Engineer: What stands out most on this target's surface?

Analyst: A glutamine on one of its helices. In the starting model, five binder residues crowd around it, four of them aromatic. It offers both a polar side chain and a surface to pack on, and alanines, a histidine and a lysine lie nearby. The target is a DUF4145 domain-containing protein from Bacteria, and the sequence shown may be only one domain of it.

Engineer: These are the two starting sequences.
Target: MYFDVSAVYPRTPAPAEIPEGVAEISPKFVEILNQSLAAESHNLDQIVGIGLRKALEFLIKDYCITKFAEKADDVRSQMLGACIKNFVADQNIQSCAKRAAWLGNDETHYSRAWTAHDITDLKVLIGLTQNWIANEVLTAKYLAEMPEKPPGRT
Starting binder, a 91-residue minibinder: GRRRRRRRRRLWRLYQALLEEFREVRELAARGEGDEFRREAKRLFRNLEEFKKYLKDDDDDYGDEIYYIFIEAMERIIRKTIRKFKKKRRR

Predicted complex (target, then binder):
């Protein structure tokens, strides 16, 4: 089954910037992000912050599971920061995801309300994280379709 | 398939309607319209609880988990606002 929620159910102008490769890795990320952006369009910053933090968590954990399917239970049970440290090797993905995780840390916002600046910055970092993941997926596709010829095999 | 997609579209429409209603109730509170706020907050609580009845605890519908989280956050915020209005009336 290959259902892609974002492809089947446009609710607001669909976020055209969510790459197909990312949507395949984490359909839940797309759905949670859309629910969060709907709350943002209603100026509900506290609701938006909760949603964006969860969206990041699903994006990263689902990405990690594509890389380490045999460790899916370990990935699901670990805190987001630990998942990033233990399972994300790509430095660009790790750097963006780590900063997004710091900004969206549940303890930071347990007592302190989400601000508009927090929301804006988290959206940027989530966007960078997903774009680096998409770049990895697209690069792998083209390298597989256009392999180098090994020496002595022509 | 088609039944699950129709259900998701229905939940999405209801969710957006609840977001708008939540925004309006919060604006009533911000303007200090205590009587209207209390009436509309009660209506909103009924609608939020009704929406939760449509949510499933099913791993294939992780979107339901996020809806539940959003709905309960709205209820928590409104309850806090109601308590603030009760403290003001005691003066």
């Amino acid at each position: 089954m290959y259902f892609d929620v974002s492809a089947v159910y446009p609710r607001t102008p669909a976020p055209a910037e969510i790459p197909e490769g990312v949507a395949e890795i984490s359909p839940k990320f797309v759905e949670i992000l859309n629910q969060s952006l709907a709350a943002e369009s209603h100026n509900l910053d506290q609701i938006v912050g909760i949603g964006l933090r969860k969206a990041l968590e699903f994006l990263i954990k689902d990405y990690c599971i594509t890389k380490f399917a045999e460790k899916a239970d370990d990935v699901r049970s670990q805190m987001l920061g630990a998942c990033i440290k233990n399972f994300v090797a790509d430095q660009n993905i790790q750097s963006c995801a780590k900063r997004a995780a710091w900004l969206g840390n549940d303890e930071t916002h347990y007592s302190r309300a989400w601000t508009a600046h927090d929301i804006t910055d988290l959206k940027v970092l989530i966007g960078l994280t997903q774009n680096w993941i998409a770049n990895e997926v697209l690069t792998a596709k083209y390298l597989a379709e256009m392999p180098e010829k090994p020496p002595g095999r022509t | 398939g088609r039944r699950r997609r129709r259900r998701r579209r229905r939940l999405w429409r209801l969710y957006q309607a609840l977001l708008e209603e939540f925004r309006e109730v919060r604006e009533l509170a911000a303007r200090g319209e205590g009587d209207e706020f209390r009436r509309e907050a009660k209506r909103l609580f009924r609608n939020l609880e009704e929406f939760k009845k449509y949510l499933k605890d099913d791993d294939d519908d992780y979107g339901d988990e996020i809806y539940y989280i959003f709905i309960e956050a709205m209820e928590r915020i409104i309850r806090k606002t109601i308590r603030k209005f009760k403290k003001k009336r005691r003066r």

Analyst: The glutamine is the target's Gln35. On the binder, helix 1 and helix 3 make the contacts. Structures and binding outcomes here are all computed, read from modelled complexes and how their interfaces rate, and nothing is measured.

Engineer: The binder's Leu19, in helix 1, packs on the target's Ala38, Ala39 and His42. Is isoleucine in place of Leu19 expected to increase the affinity of the binder for the target?

Analyst: No; a large decrease is expected. The model no longer places the binder with confidence, so there are no new contacts to read. Isoleucine is just as greasy and about as big, so the likely problem is its different shape against the alanines. The template stays as it is.

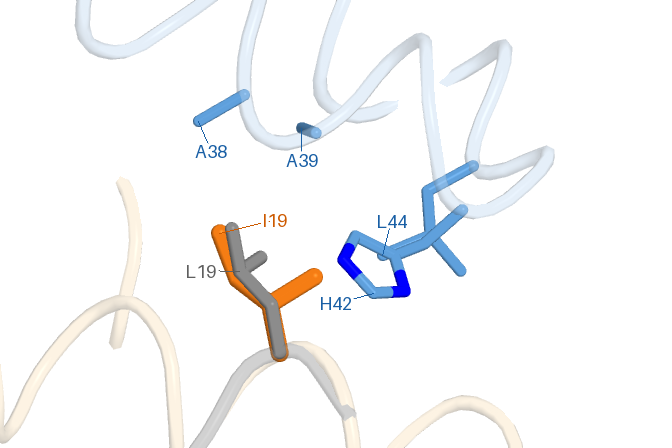
Isoleucine in place of the binder's Leu19, with the target's Ala38, Ala39, His42 and Leu44; old side chain gray, new one orange, target residues blue. Only one of the repeated predictions is pictured each time, with dashes for its possible hydrogen bonds; the description keeps to bonds found in a majority of the models.

Engineer: At the same position, how does the variant with serine in place of Leu19 fare against the target compared with the template?

Analyst: It is predicted to fare far worse. Again no trustworthy placement comes out. Serine is small and polar, so it probably leaves the alanines and His42 without a greasy partner. The template is unchanged.

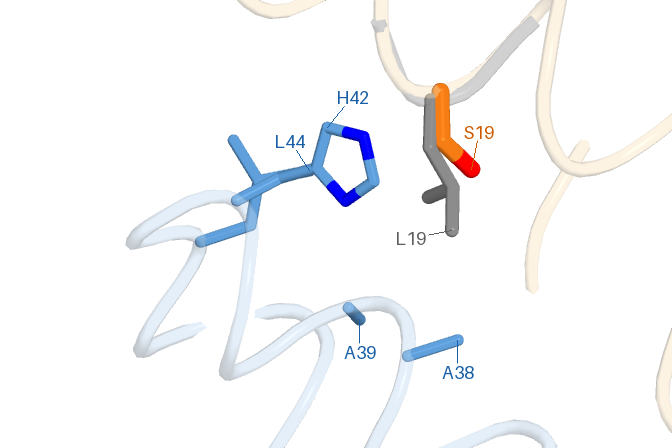
Serine in place of the binder's Leu19, laid onto the earlier design's pose, with the target's Ala38, Ala39, His42 and Leu44.

Engineer: Moving to helix 3, the binder's Tyr62 packs on the target's Lys28. With isoleucine in place of Tyr62, is the design a stronger or weaker binder than the template?

Analyst: Stronger, by prediction. Ile62 packs on the target's Pro27 as well as Lys28, and the binder's Met74 now reaches the target's Ile47. In exchange, the binder's Glu20 and Arg23 stop packing on His42. A compact greasy side chain probably suits the proline and the carbon chain of the lysine. Ile62 is carried forward in the new template.

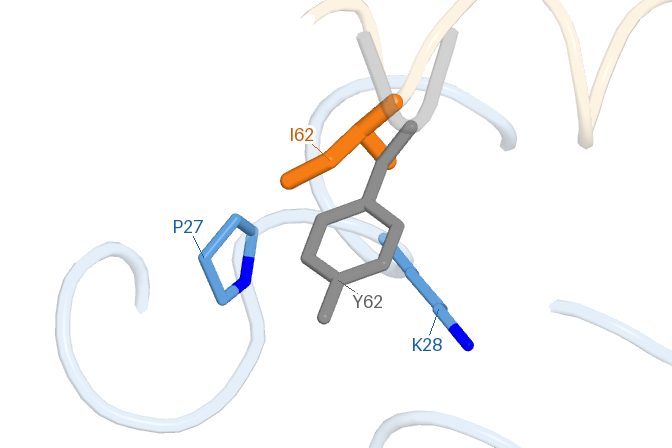
Isoleucine in place of the binder's Tyr62, the old binder laid onto the new pose, with the target's Pro27 and Lys28.

Engineer: The next design has two mutations: aspartate in place of Leu18 and arginine in place of Glu65. Leu18 has no steady target contact, while Glu65 forms a salt bridge with the target's Lys28. Would you expect the pair to loosen the binder's hold on the target?

Analyst: Yes, the predicted hold loosens badly, and the binder has no reliable position on the target. Arginine would set positive charge against Lys28, which may contribute, but the two mutations came together and neither can be blamed alone. The template stays.

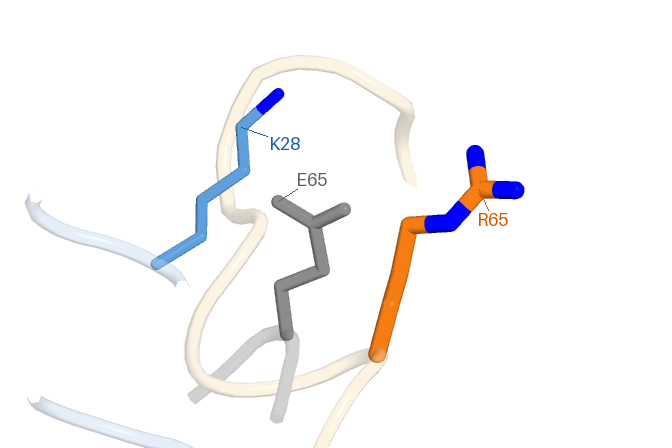
Arginine in place of the binder's Glu65, with the target's Lys28.

Engineer: The binder's Gln16, in helix 1, only grazes the target's Arg11, Pro13, Ala38 and His42. Is valine in place of Gln16 likely to keep, gain or lose binding to the target?

Analyst: It is likely to keep it, at about the same predicted level. Val16 grazes Arg11 and His42, and the neighbouring Glu20 packs on His42 where it had hydrogen-bonded to it. Contacts this light probably leave little to win or lose. The template is not replaced.

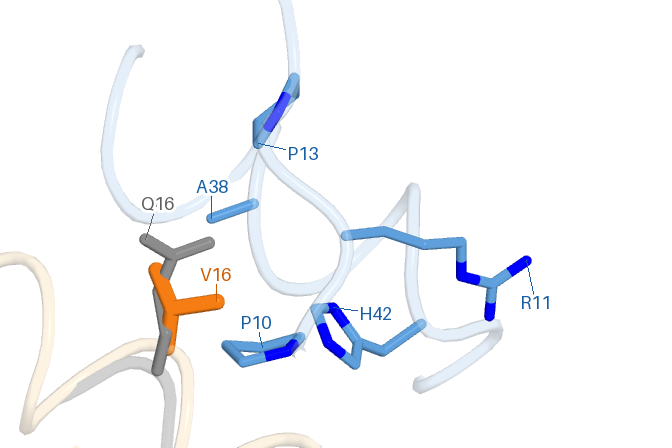
Valine in place of the binder's Gln16, with the target's Pro10, Arg11, Pro13, Ala38 and His42.

Engineer: Now arginine in place of Tyr15 together with asparagine in place of Glu20, both in helix 1. Tyr15 packs on the target's Gln35 and its side chain hydrogen-bonds to that residue's backbone; Glu20 hydrogen-bonds to His42. Is an increase in affinity expected?

Analyst: No; a large decrease is expected, with no dependable docked arrangement. One plausible factor is the swap of an aromatic ring for a charged, flexible chain at position 15, though the design does not separate the two mutations. The template holds.

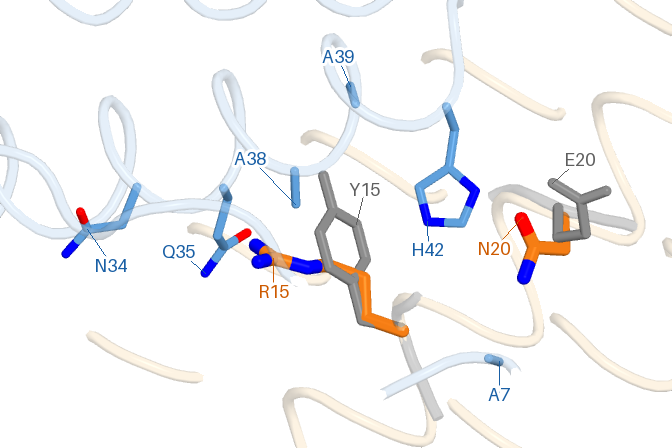
Arginine in place of the binder's Tyr15 and asparagine in place of Glu20, laid onto the earlier design's pose, with the target's Ala7, Asn34, Gln35, Ala38, Ala39 and His42.

Engineer: Next come threonine in place of Phe22 and valine in place of Ile77. Phe22, in helix 1, packs on the target's Leu44 and Ile47; Ile77, in helix 3, merely brushes Gln46, Ile47 and Ile50. How does this variant compare with the template?

Analyst: It is predicted to fare better. Thr22 keeps its packing on Leu44, Val77 now packs firmly on Ile47, and the binder's Ala73 joins it there. The binder's Ile69 loses its contact with Phe58. Smaller side chains may let the helices settle closer around Ile47, but the gain belongs to the pair. Thr22 and Val77 join Ile62 in the new template.

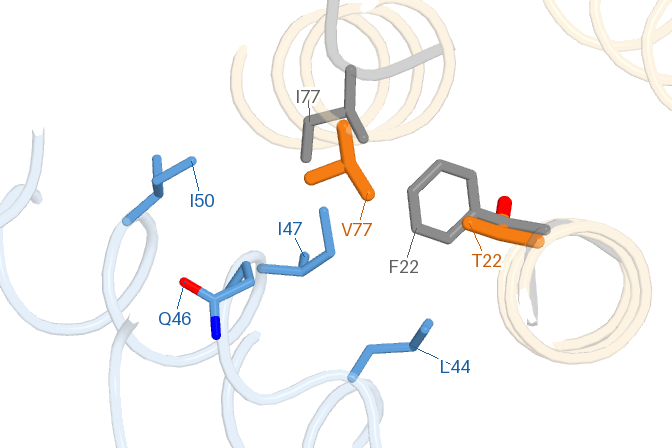
Valine in place of the binder's Ile77 and threonine in place of Phe22, with the target's Leu44, Gln46, Ile47 and Ile50.

Engineer: Back to the binder's Tyr15, which still packs on Gln35 and hydrogen-bonds to its backbone. Is the design with phenylalanine in place of Tyr15 a stronger or weaker binder?

Analyst: Neither; it is predicted to be about on par with the template. Phe15 keeps the packing on Gln35 and gives up the hydrogen bond. The binder's Glu20 and Arg23 pack on His42, while its Ile66 lets go of Gln35. The ring probably matters more here than the hydroxyl. The template stays, with Tyr15.

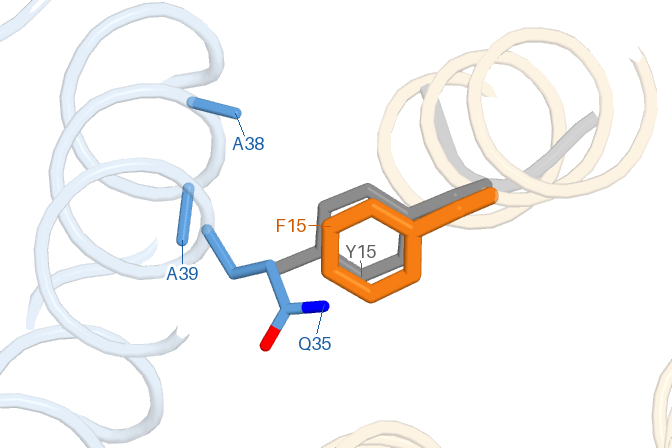
Phenylalanine in place of the binder's Tyr15, with the target's Gln35, Ala38 and Ala39.

Engineer: Suppose phenylalanine in place of Tyr15 is combined with glycine in place of Glu20, which removes the side chain that hydrogen-bonds to His42. Does that loosen the binder's hold?

Analyst: No, the predicted hold is about unchanged. Phe15 packs on Gln35, and Gly20 scarcely meets His42, though the binder's Arg23 packs there instead. The binder's Glu65 loses its salt bridge with Lys28, and Ile66 loses Glu31 and Gln35. Arg23 may partly make up for the missing glutamate. The template is kept.

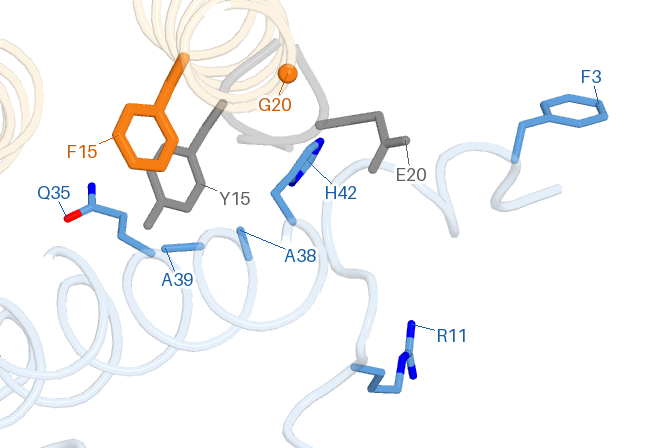
Phenylalanine in place of the binder's Tyr15 and glycine in place of Glu20, with the target's Phe3, Arg11, Gln35, Ala38, Ala39 and His42.

Engineer: Another pairing puts phenylalanine in place of Tyr15 alongside threonine in place of Tyr67. Tyr67, in helix 3, packs on Gln35. Is this variant likely to keep, gain or lose binding?

Analyst: It is likely to gain binding, by prediction. Phe15 packs on Gln35 as before, and Thr67 hydrogen-bonds to Gln35. The binder's Glu65 adds packing on Lys28 and Ile69 regains Phe58, while Ile66 leaves Lys28. Since Phe15 alone was on par with this same template, the gain seems to depend on Thr67, a small polar partner for a polar glutamine. Both mutations enter the new template.

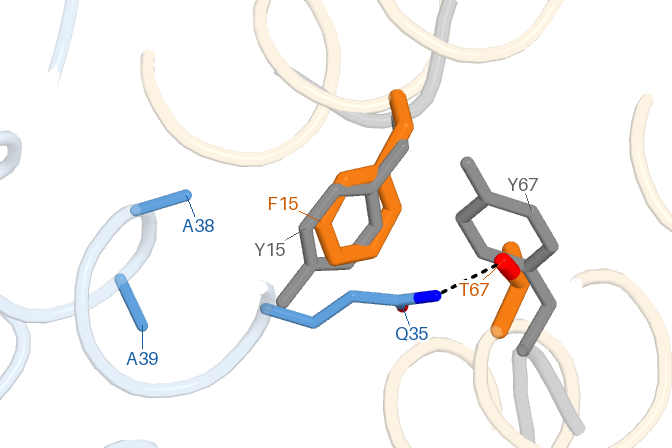
Phenylalanine in place of the binder's Tyr15 and threonine in place of Tyr67, with the target's Gln35, Ala38 and Ala39.

Engineer: Valine in place of Gln16 returns, now with arginine in place of Lys88. Gln16 grazes Pro13 and His42, and Lys88, in helix 3, has no steady target contact. Is a higher affinity expected?

Analyst: No; a much lower one is predicted. Val16 grazes only His42 and Arg88 touches nothing steadily. Elsewhere Glu20 packs on His42, but Ile62 loses Glu31, and Glu65 loses both its packing and its salt bridge with Lys28. Neither mutated residue touches Lys28, so the contacts do not explain so large a drop. The template remains.

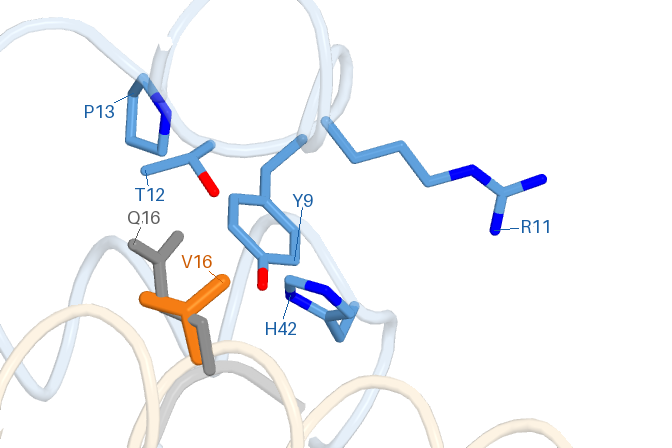
Valine in place of the binder's Gln16, with the target's Tyr9, Arg11, Thr12, Pro13 and His42.

Engineer: What about helix 2, with glutamate in place of Lys42 and alanine in place of Lys52? Neither lysine has a steady target contact. How does that variant fare?

Analyst: Far worse, by prediction, and the model cannot settle on a binding position. With no contact at either site, the interface offers no explanation, and the two mutations cannot be told apart. The template stands.

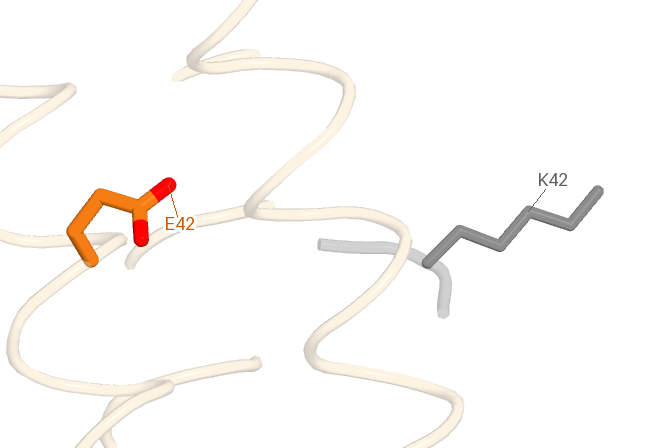
Glutamate in place of the binder's Lys42, laid onto the earlier design's pose; no target residue is close enough to be drawn.

Engineer: Consider serine in place of Gly1 and threonine in place of Ile66. Gly1 sits in a loop away from the target, while Ile66, in helix 3, packs on Glu31, Ile32, Gln35 and Phe58. Is the result a stronger or weaker binder?

Analyst: Neither; the two are predicted to be about level. Thr66 still packs on Glu31 and Ile32 and hydrogen-bonds to Gln35, and Ser1 touches nothing steadily. The binder's Ile62 adds Pro27, and Ile69 adds Ile32. The new hydrogen bond may offset the lost greasy contact. The template is not replaced.

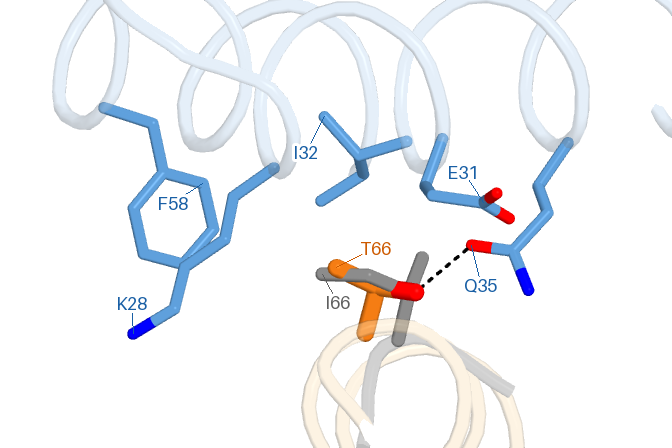
Threonine in place of the binder's Ile66, with the target's Lys28, Glu31, Ile32, Gln35 and Phe58.

Engineer: Leu19 now packs on Ala38, Ala39, His42 and Leu44. Would phenylalanine in its place loosen the hold?

Analyst: Yes, severely, according to the prediction, and no credible pose remains. Phenylalanine is greasy but bulkier, so it probably does not fit where leucine does. The template keeps Leu19.

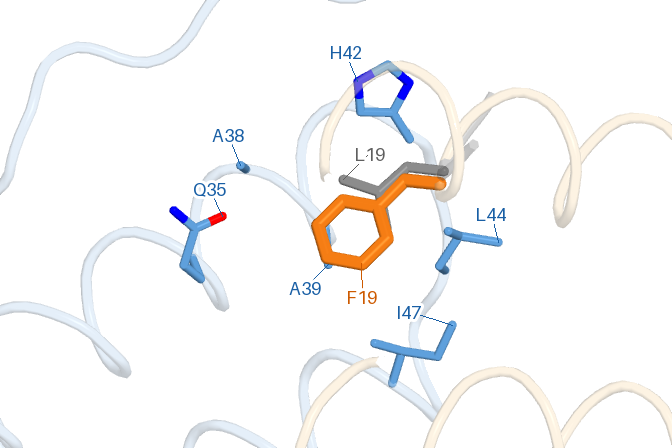
Phenylalanine in place of the binder's Leu19, with the target's Gln35, Ala38, Ala39, His42, Leu44 and Ile47.

Engineer: The binder's Gly63, in helix 3, makes a backbone hydrogen bond to Gln35. Is threonine in place of Gly63 likely to keep, gain or lose binding?

Analyst: It is likely to lose some. Thr63 packs on Glu31, but the hydrogen bond to Gln35 is gone. Ile66 picks up Lys28 and drops Gln35, Ile62 drops Glu31, and Glu65 no longer packs on Lys28. The added side chain probably takes up room the backbone needs to approach Gln35. The template is unchanged.

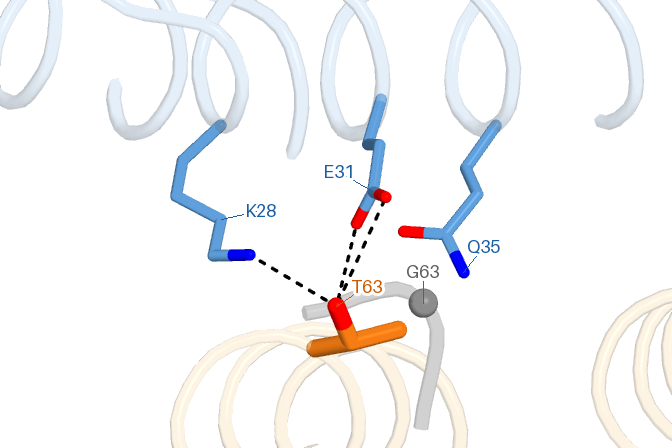
Threonine in place of the binder's Gly63, with the target's Lys28, Glu31 and Gln35.

Engineer: Which design is the overall best, then?

Analyst: The template with Phe15, Thr22, Ile62, Thr67 and Val77, predicted to bind far better than the starting design.
Final binder: GRRRRRRRRRLWRLFQALLEETREVRELAARGEGDEFRREAKRLFRNLEEFKKYLKDDDDDIGDEITYIFIEAMERVIRKTIRKFKKKRRR

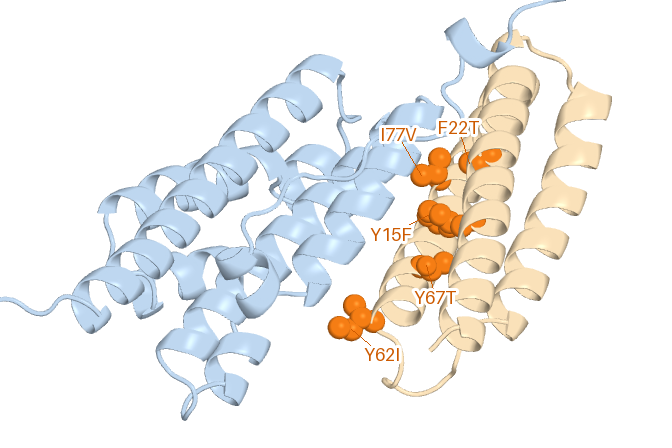
The whole final complex, target pale blue and binder pale orange, with the side chains that differ from the start as orange spheres.

Engineer: What does this target want from a binder?

Analyst: The predictions favor a helix pair closing around Gln35. Position 19 is the strictest: leucine against Ala38, Ala39 and His42, since isoleucine, serine and phenylalanine all fail there. Position 15 favors an aromatic ring on Gln35, with or without the hydroxyl; arginine failed, though only alongside another mutation. Position 63 favors glycine, whose backbone reaches Gln35, and position 67 a small polar threonine. At 62, isoleucine is preferred to tyrosine beside Lys28, while 66 accepts isoleucine or, in a paired test, threonine. Threonine at 22 and valine at 77 help as a pair.

Engineer: And what is best avoided?

Analyst: Bulk at 19 or 63, and probably positive charge at 65, facing Lys28, although that case is confounded by Asp18. The hydrogen bond from Glu20 to His42 looks dispensable, at least beside Phe15. Phe70 packs on Gln35, Ile47 and Gly51 throughout the final helix 3 contacts, but no mutation tests it. Lys42 and Lys52 deserve caution too: changing both is predicted to be very costly, for reasons the interface does not show.